# A nanobody against MnmG, one trial at a time

A proline at the start of a helix is the landmark of this site on MnmG, a tRNA-modifying protein from Gammaproteobacteria. The binder is a nanobody that meets this helix and its neighbours with its three CDR loops and part of its framework. All structures and effects on binding described here come from computational prediction, and none has been measured.

Target sequence: MQAKYHGYIERQQEEIERQQRNEHKHLPADLNYQQVRGLSAEVCEKLAATRPETIGQAARIPGMTPAAVSLLLVYLKKAGQARQSA

Starting nanobody: QVQLVETGGGLVQPGGSLRLSCAASGFDFSKASAGWARQVPGKGLEWVSYILFNGFISYQDSVKGRFTISRDNAKSTVYLQMNSLKPEDTAVYYCATILVDEDTLVVSESWGQGTQVTVSS

Predicted structure:
Amino acid sequence: MQAKYHGYIERQQEEIERQQRNEHKHLPADLNYQQVRGLSAEVCEKLAATRPETIGQAARIPGMTPAAVSLLLVYLKKAGQARQSA
Amino acid sequence: QVQLVETGGGLVQPGGSLRLSCAASGFDFSKASAGWARQVPGKGLEWVSYILFNGFISYQDSVKGRFTISRDNAKSTVYLQMNSLKPEDTAVYYCATILVDEDTLVVSESWGQGTQVTVSS
């Protein structure tokens, strides 16, 4: 059964839930940021000094860019896919 | 052949609203991160908001609660709803997309031509 606002409310709730999951997406404590090809030396220094636990924490570091965060996400996706295959 | 076309800018009074749209073509938009940067006259570009390919959203503190970013992958479009506009929001707003190759980690950034937003009495 679908109320006339059902699809609209579900899309809003899905976006909120996706943001929360993405905000808290884990960064491994032993991640070597210098192995993430494409990150600048400055970004690597900031990540190594701060050691953020989540993507949300990383995104809030001054000087972080959407390109750098996108790189991190792609790198972690590859690492997660490798673990699933193992 | 990557193209980003911004629309929706204009002149508005303080407290008003505008909705920016950016239509993308020439690549798989659903795999890209997208966002809006603005250039205030005499200053550099600053990121206003972005939405990553996995759905993560970030807002600059000065616009949080007033601006809402969204995307429609079926239309290859990213939107910025700007409410409660202030004179300080006056800038050229640029749409940008970031595509990261999953195999090589090469980053491709693309930028639109910009659309003027002017908030003035």

Residues are numbered sequentially along each chain, without an antibody numbering scheme. Every mutation is in the nanobody, and each trial is compared with the reference, meaning the best design up to that point.

## The flanks of CDR3 and CDR2

What does V107L do in CDR3? Predicted binding is about the same, so the starting design remains the reference. Valine rests against the target's Leu71, and the longer leucine keeps that contact while also reaching Ala67. There seems to be room for the extra carbon, but little reward for it.

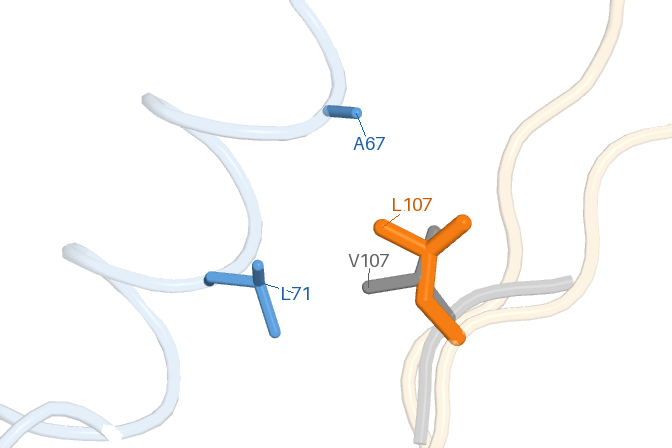
V107L beside the target's Ala67 and Leu71, with the old side chain in gray, the new one in orange and target residues in blue. The close-ups each come from a single predicted structure, whose polar contacts are dashed; a bond that most other predictions lack is treated as absent in the text.

What happens with S58L in CDR2 and S108Y in CDR3? The modelled interaction gets stronger, and both mutations enter the reference. The binder's Ser58 has no lasting contact, whereas leucine lies against the target's Arg60, whose long side chain offers some nonpolar surface. Position 108 makes no consistent contact as either serine or tyrosine. Leucine is the more obvious explanation, but this trial cannot separate the two.

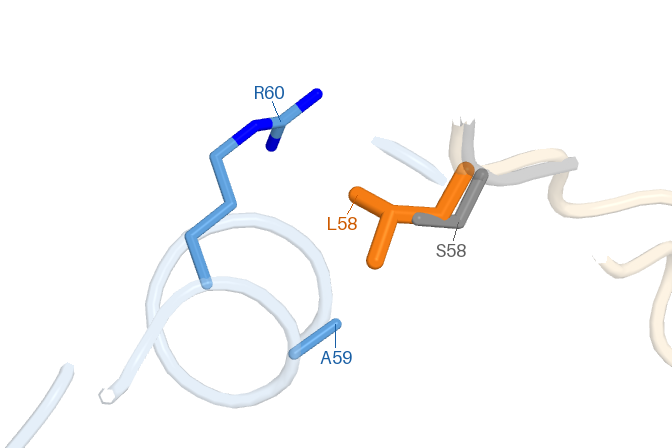
S58L with the target's Ala59 and Arg60.

## The CDR2 loop

How does the design fare with F53I and G55T? Computed binding goes down, and the pair is dropped. The binder's Phe53 covers the target's Ser70, Leu73 and Val74, while isoleucine holds none of them. Threonine, like the glycine before it, only brushes the target's Arg18, Gln19 and Asn22.

The binder's Tyr59 and Asp61 gain polar links to the target's Arg60, but hydrogen bonds to Ser70 and Asn22 disappear, as does the contact of the binder's Leu52 with Pro66. This suggests that the nanobody shifts on the site.

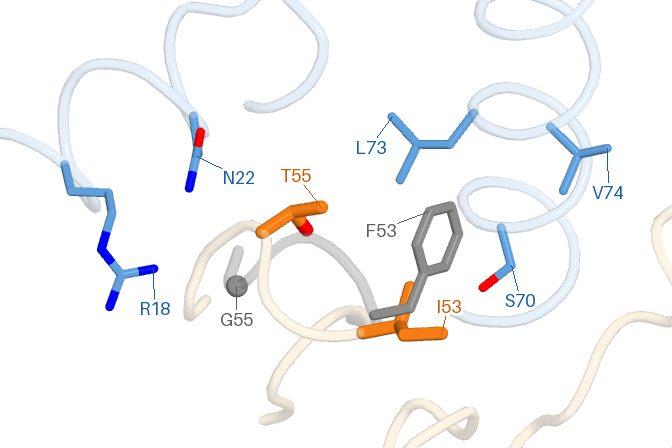
F53I and G55T with the target's Arg18, Asn22, Ser70, Leu73 and Val74.

And with F56P, plus T104S in CDR3? This variant is expected to be a weaker binder and is set aside. The ring of the binder's Phe56 sits among the target's Asn22, Glu23, Gly56 and Ala59, but proline merely grazes Asn22. The binder's Asn54 loses its backbone hydrogen bond, and its Leu52 and Leu58 lose packing. Serine at 104 gives up only a faint touch on the target's Arg37, so the missing ring is the likelier cause.

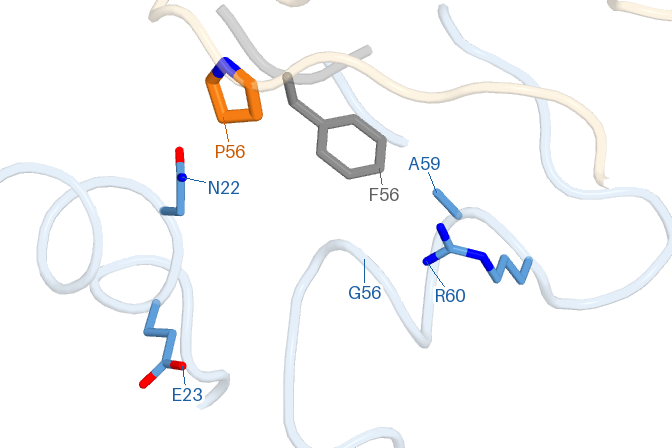
F56P with the target's Asn22, Glu23, Gly56, Ala59 and Arg60.

What comes of combining F53Q and F56L? Predicted binding is much weaker, and neither is kept. Glutamine hydrogen-bonds to the target's Ser70 and still touches Leu73, but leaves Val74. Leucine retains the target's Asn22 and Glu23 without reaching Gly56 or Ala59. The binder's Asn54 picks up Leu73, while its Leu52 comes off Pro66. New hydrogen bonds apparently cannot make up for the broad surfaces of the two rings.

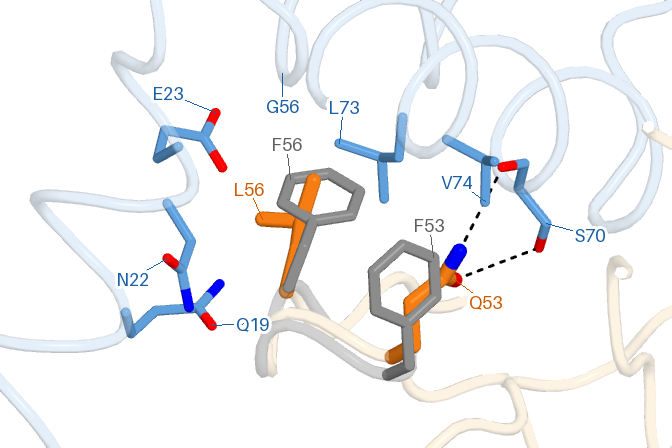
F53Q and F56L with the target's Gln19, Asn22, Glu23, Gly56, Ser70, Leu73 and Val74.

Where do N54D and L58S leave the design? The modelled interaction gets weaker, so the reference stands. Aspartate keeps the backbone hydrogen bond to the target's Asn22, but its packing moves from Asn22 to Leu73, a nonpolar neighbour ill suited to a charge. Returning to serine at 58 removes the contact with the target's Arg60, and the binder's Leu105 also slips off Leu71. Either mutation could be responsible.

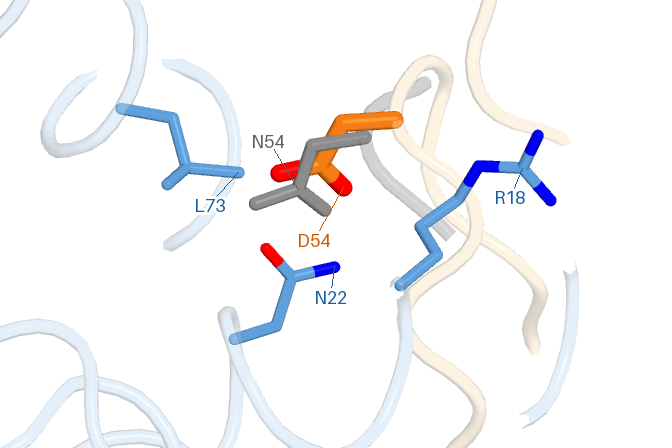
N54D with the target's Arg18, Asn22 and Leu73.

## The tips of the loops

What is the effect of D103E and T104E in CDR3? Computed binding hardly moves, and the reference is unchanged. The binder's residue 103 hydrogen-bonds to the target's Lys78 through its backbone, which glutamate can do as well as aspartate. Glutamate at 104 loses threonine's slight touch on the target's Arg37 and forms no salt bridge. Added negative charge near basic residues brings no evident benefit here.

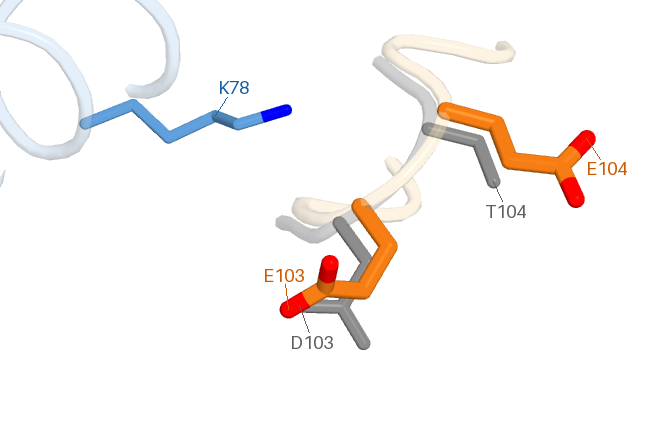
D103E and T104E with the target's Lys78.

What does G55Y do in CDR2? Predicted binding stays roughly level, and the mutation is not adopted. Glycine only skims the target's Arg18, Gln19 and Asn22, whereas tyrosine settles against Arg18. Meanwhile the binder's Leu52 loses Pro66 and its Leu105 loses Val74, so the gain at the rim may be cancelled elsewhere.

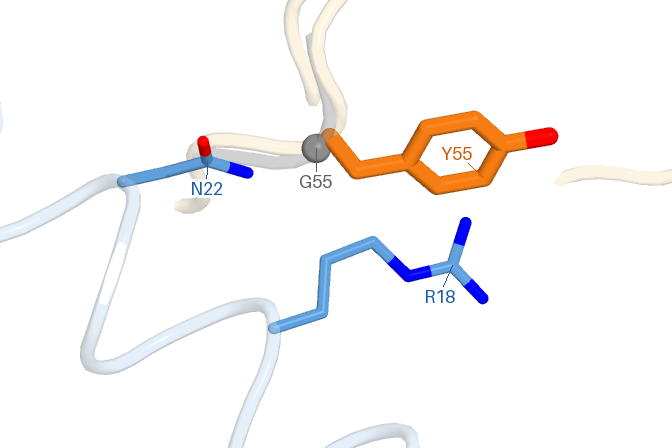
G55Y with the target's Arg18 and Asn22.

How about F53L together with T104S? Computed binding goes down, and both are discarded. Like isoleucine, leucine fails to hold phenylalanine's contacts with the target's Ser70, Leu73 and Val74. The binder's Ser33 loses its hydrogen bond to Ser70, and its Val100 leaves Ser70 and Leu71. Serine at 104 again sheds only a marginal contact. Being hydrophobic seems insufficient at 53, where the ring's reach and flat shape probably matter.

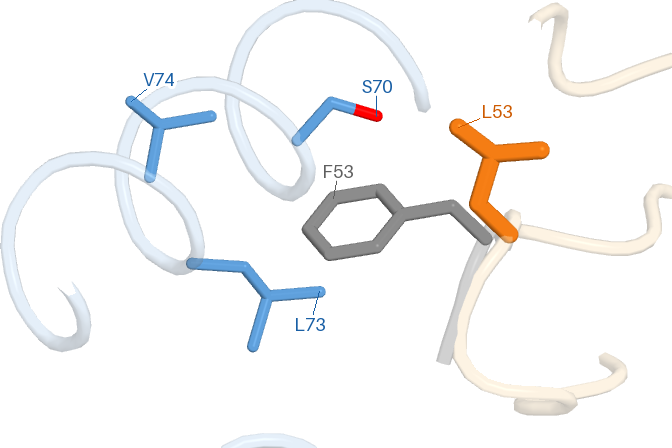
F53L with the target's Ser70, Leu73 and Val74.

## Along the helix that carries the target's Pro66

What follows from I98F in CDR3? The modelled interaction is essentially unchanged, and isoleucine stays in the reference. Both side chains lie against the target's Pro66 and Ala67, so the larger one fits without finding a new partner.

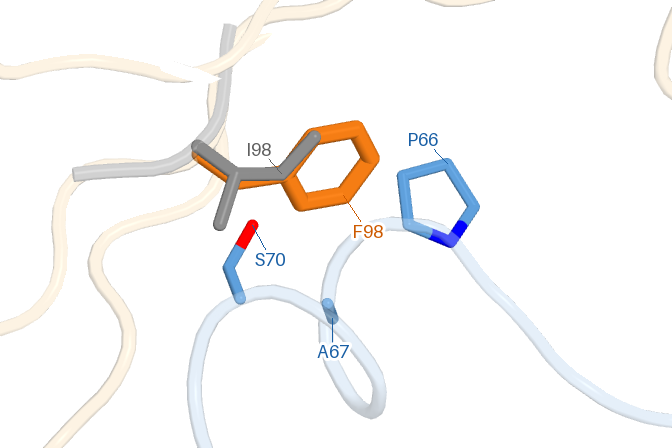
I98F with the target's Pro66, Ala67 and Ser70.

What about S33H in CDR1 with V107A in CDR3? The result is expected to be a far weaker binder and is not carried forward. Histidine preserves serine's hydrogen bond to the target's Ser70 and adds packing there, yet the binder's Leu52 loses Pro66, Val69 and Leu73. Alanine at 107 gives up the target's Leu71 and scarcely reaches Ala67. The bulky histidine may prop the surfaces apart and the small alanine may leave a gap, but their shares are unknown.

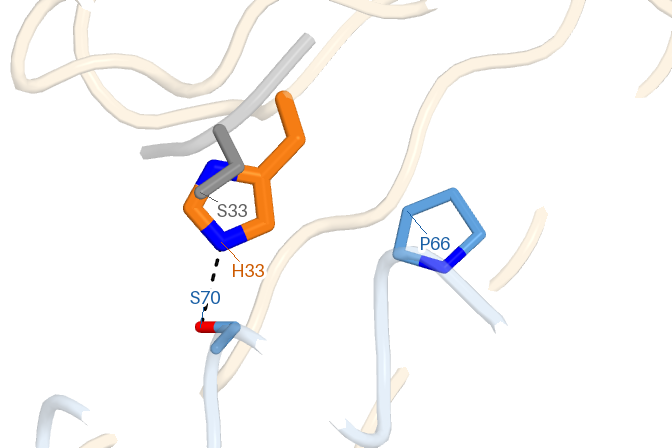
S33H with the target's Pro66 and Ser70.

How do I98Q and E102H play out in CDR3? Predicted binding is stronger, and this design becomes the reference. Glutamine touches the target's Pro66 and Ala67, as isoleucine does. Histidine keeps glutamate's packing on Val74 and its backbone hydrogen bond to Lys78, but loses the salt bridge to the target's Lys77. The binder's Val100 also leaves Leu71. These contacts do not explain the gain, although they suggest that the salt bridge is dispensable.

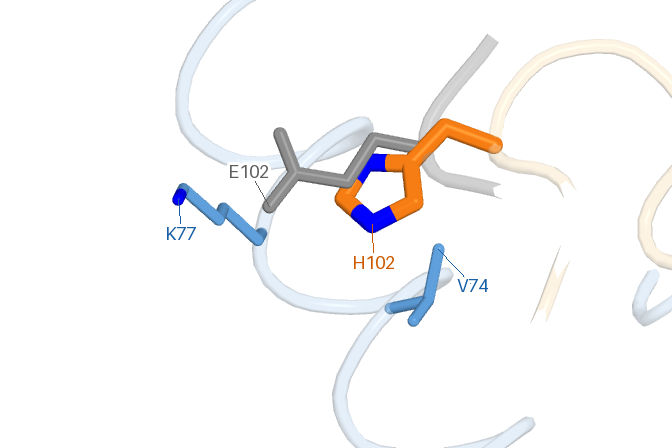
E102H with the target's Val74 and Lys77.

## The sides facing the target's Asn22 and Arg37

What happens with N54F in CDR2 and T104I in CDR3? Computed binding goes down sharply, and the pair is rejected. In the reference, the binder's Asn54 makes a backbone hydrogen bond to the target's Asn22, and its Thr104 just grazes Arg37. The variant has no reliably predicted position on the target, so its contacts cannot be read. A large ring may not fit in place of the small polar asparagine, though isoleucine could also contribute.

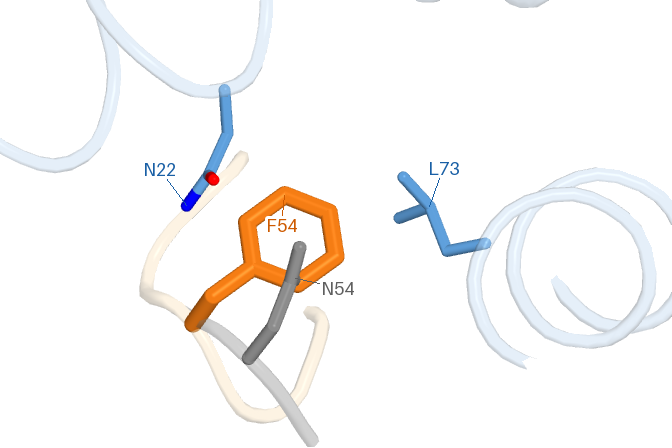
N54F with the target's Asn22 and Leu73.

What do Y50T and F56I do in CDR2? The modelled interaction gets much weaker, leaving the reference as it is. The binder's Tyr50 normally rests on the target's Pro66, and its Phe56 on the target's Asn22, Glu23, Ile55, Gly56 and Ala59. With smaller, branched side chains at both positions, the way the nanobody docks becomes uncertain. Losing aromatic cover on both patches is a plausible cause.

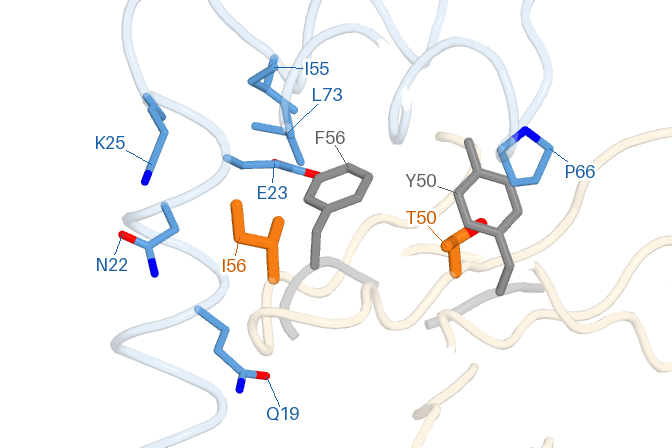
Y50T and F56I with the target's Gln19, Asn22, Glu23, Ile55, Pro66 and Leu73.

How does L105M fare in CDR3? Computed binding goes up, and methionine joins the reference. Leucine nestles against the target's Arg37, Leu71 and Val74; methionine keeps them all and extends to Tyr75. As the only mutation in this trial, it earns the credit. Its longer, flexible chain probably fills the patch better, and sulfur tends to sit well against aromatic rings.

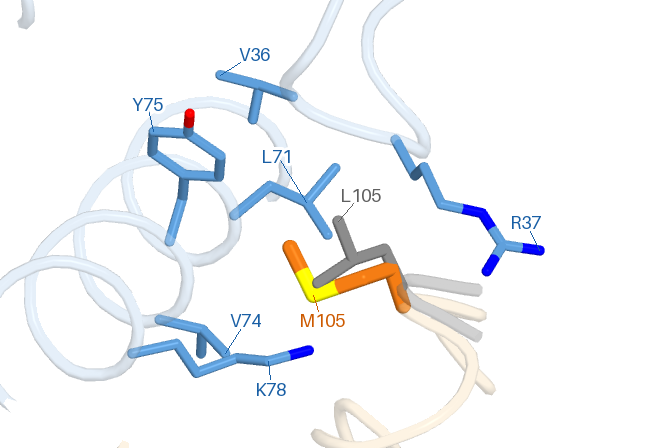
L105M with the target's Val36, Arg37, Leu71, Val74, Tyr75 and Lys78.

What does N54P do in CDR2? Predicted binding is far weaker, so asparagine stays. The binder's Asn54 hydrogen-bonds to the target's Asn22, whereas proline makes no lasting contact. The binder's Phe53 loses Ser70, its Phe56 loses Gln19, and its Trp47 loses a hydrogen bond to the backbone of Met64. Its Leu58 and Gln98 gain packing on the target's Ala59 and Pro66, respectively. Proline cannot donate a hydrogen bond and constrains the backbone, which may unsettle the whole loop.

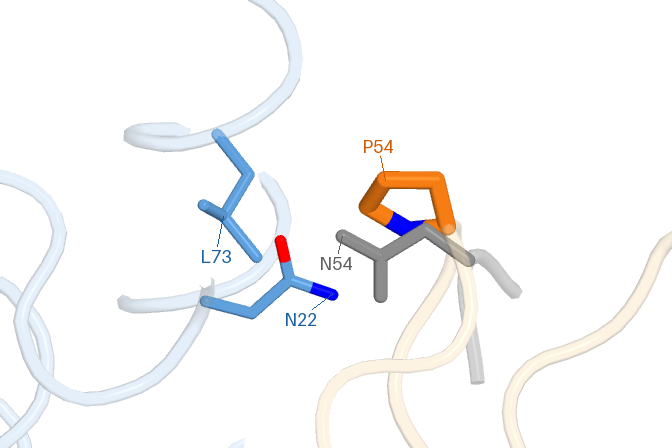
N54P with the target's Asn22 and Leu73.

## What this target wants from a binder

The best design overall carries S58L, I98Q, E102H, L105M and S108Y. It is expected to be a much stronger binder than the starting nanobody, and its interface is predicted with confidence.

Final nanobody: QVQLVETGGGLVQPGGSLRLSCAASGFDFSKASAGWARQVPGKGLEWVSYILFNGFILYQDSVKGRFTISRDNAKSTVYLQMNSLKPEDTAVYYCATQLVDHDTMVVYESWGQGTQVTVSS

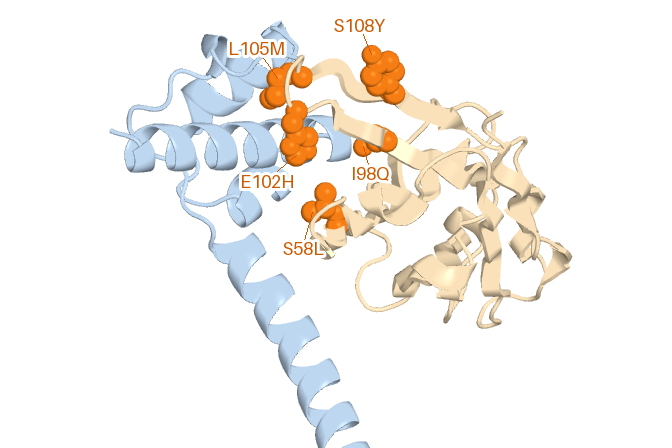
The whole final complex, with the target in pale blue, the binder in pale orange and side chains that differ from the start as orange spheres.

The predictions favor nonpolar cover around the target's Pro66, supplied in this design by the binder's Trp47, Tyr50, Leu52 and Leu58. They also favor keeping the binder's Phe53 over Ser70 and Val74, and its Phe56 against the patch around the target's Asn22 and Ile55. Every variant lacking either ring has weaker predicted binding, though each also carries a second mutation. Between the rings, the preferred residue at 54 is asparagine, a small, neutral hydrogen-bonding partner for the target's Asn22.

In CDR3, the predictions favor methionine at 105, reaching across the target's Leu71 and Val74 to Tyr75, with valine or leucine at 107. Glutamine at 98 and histidine at 102 are supported only as a pair, as are leucine at 58 and tyrosine at 108. Extra bulk at 55 or 98 and extra negative charge at the CDR3 tip bring no computed gain.

The models argue against proline at 54, against replacing the CDR2 aromatics with smaller side chains, and against pairing a bulky residue at 33 with a small one at 107.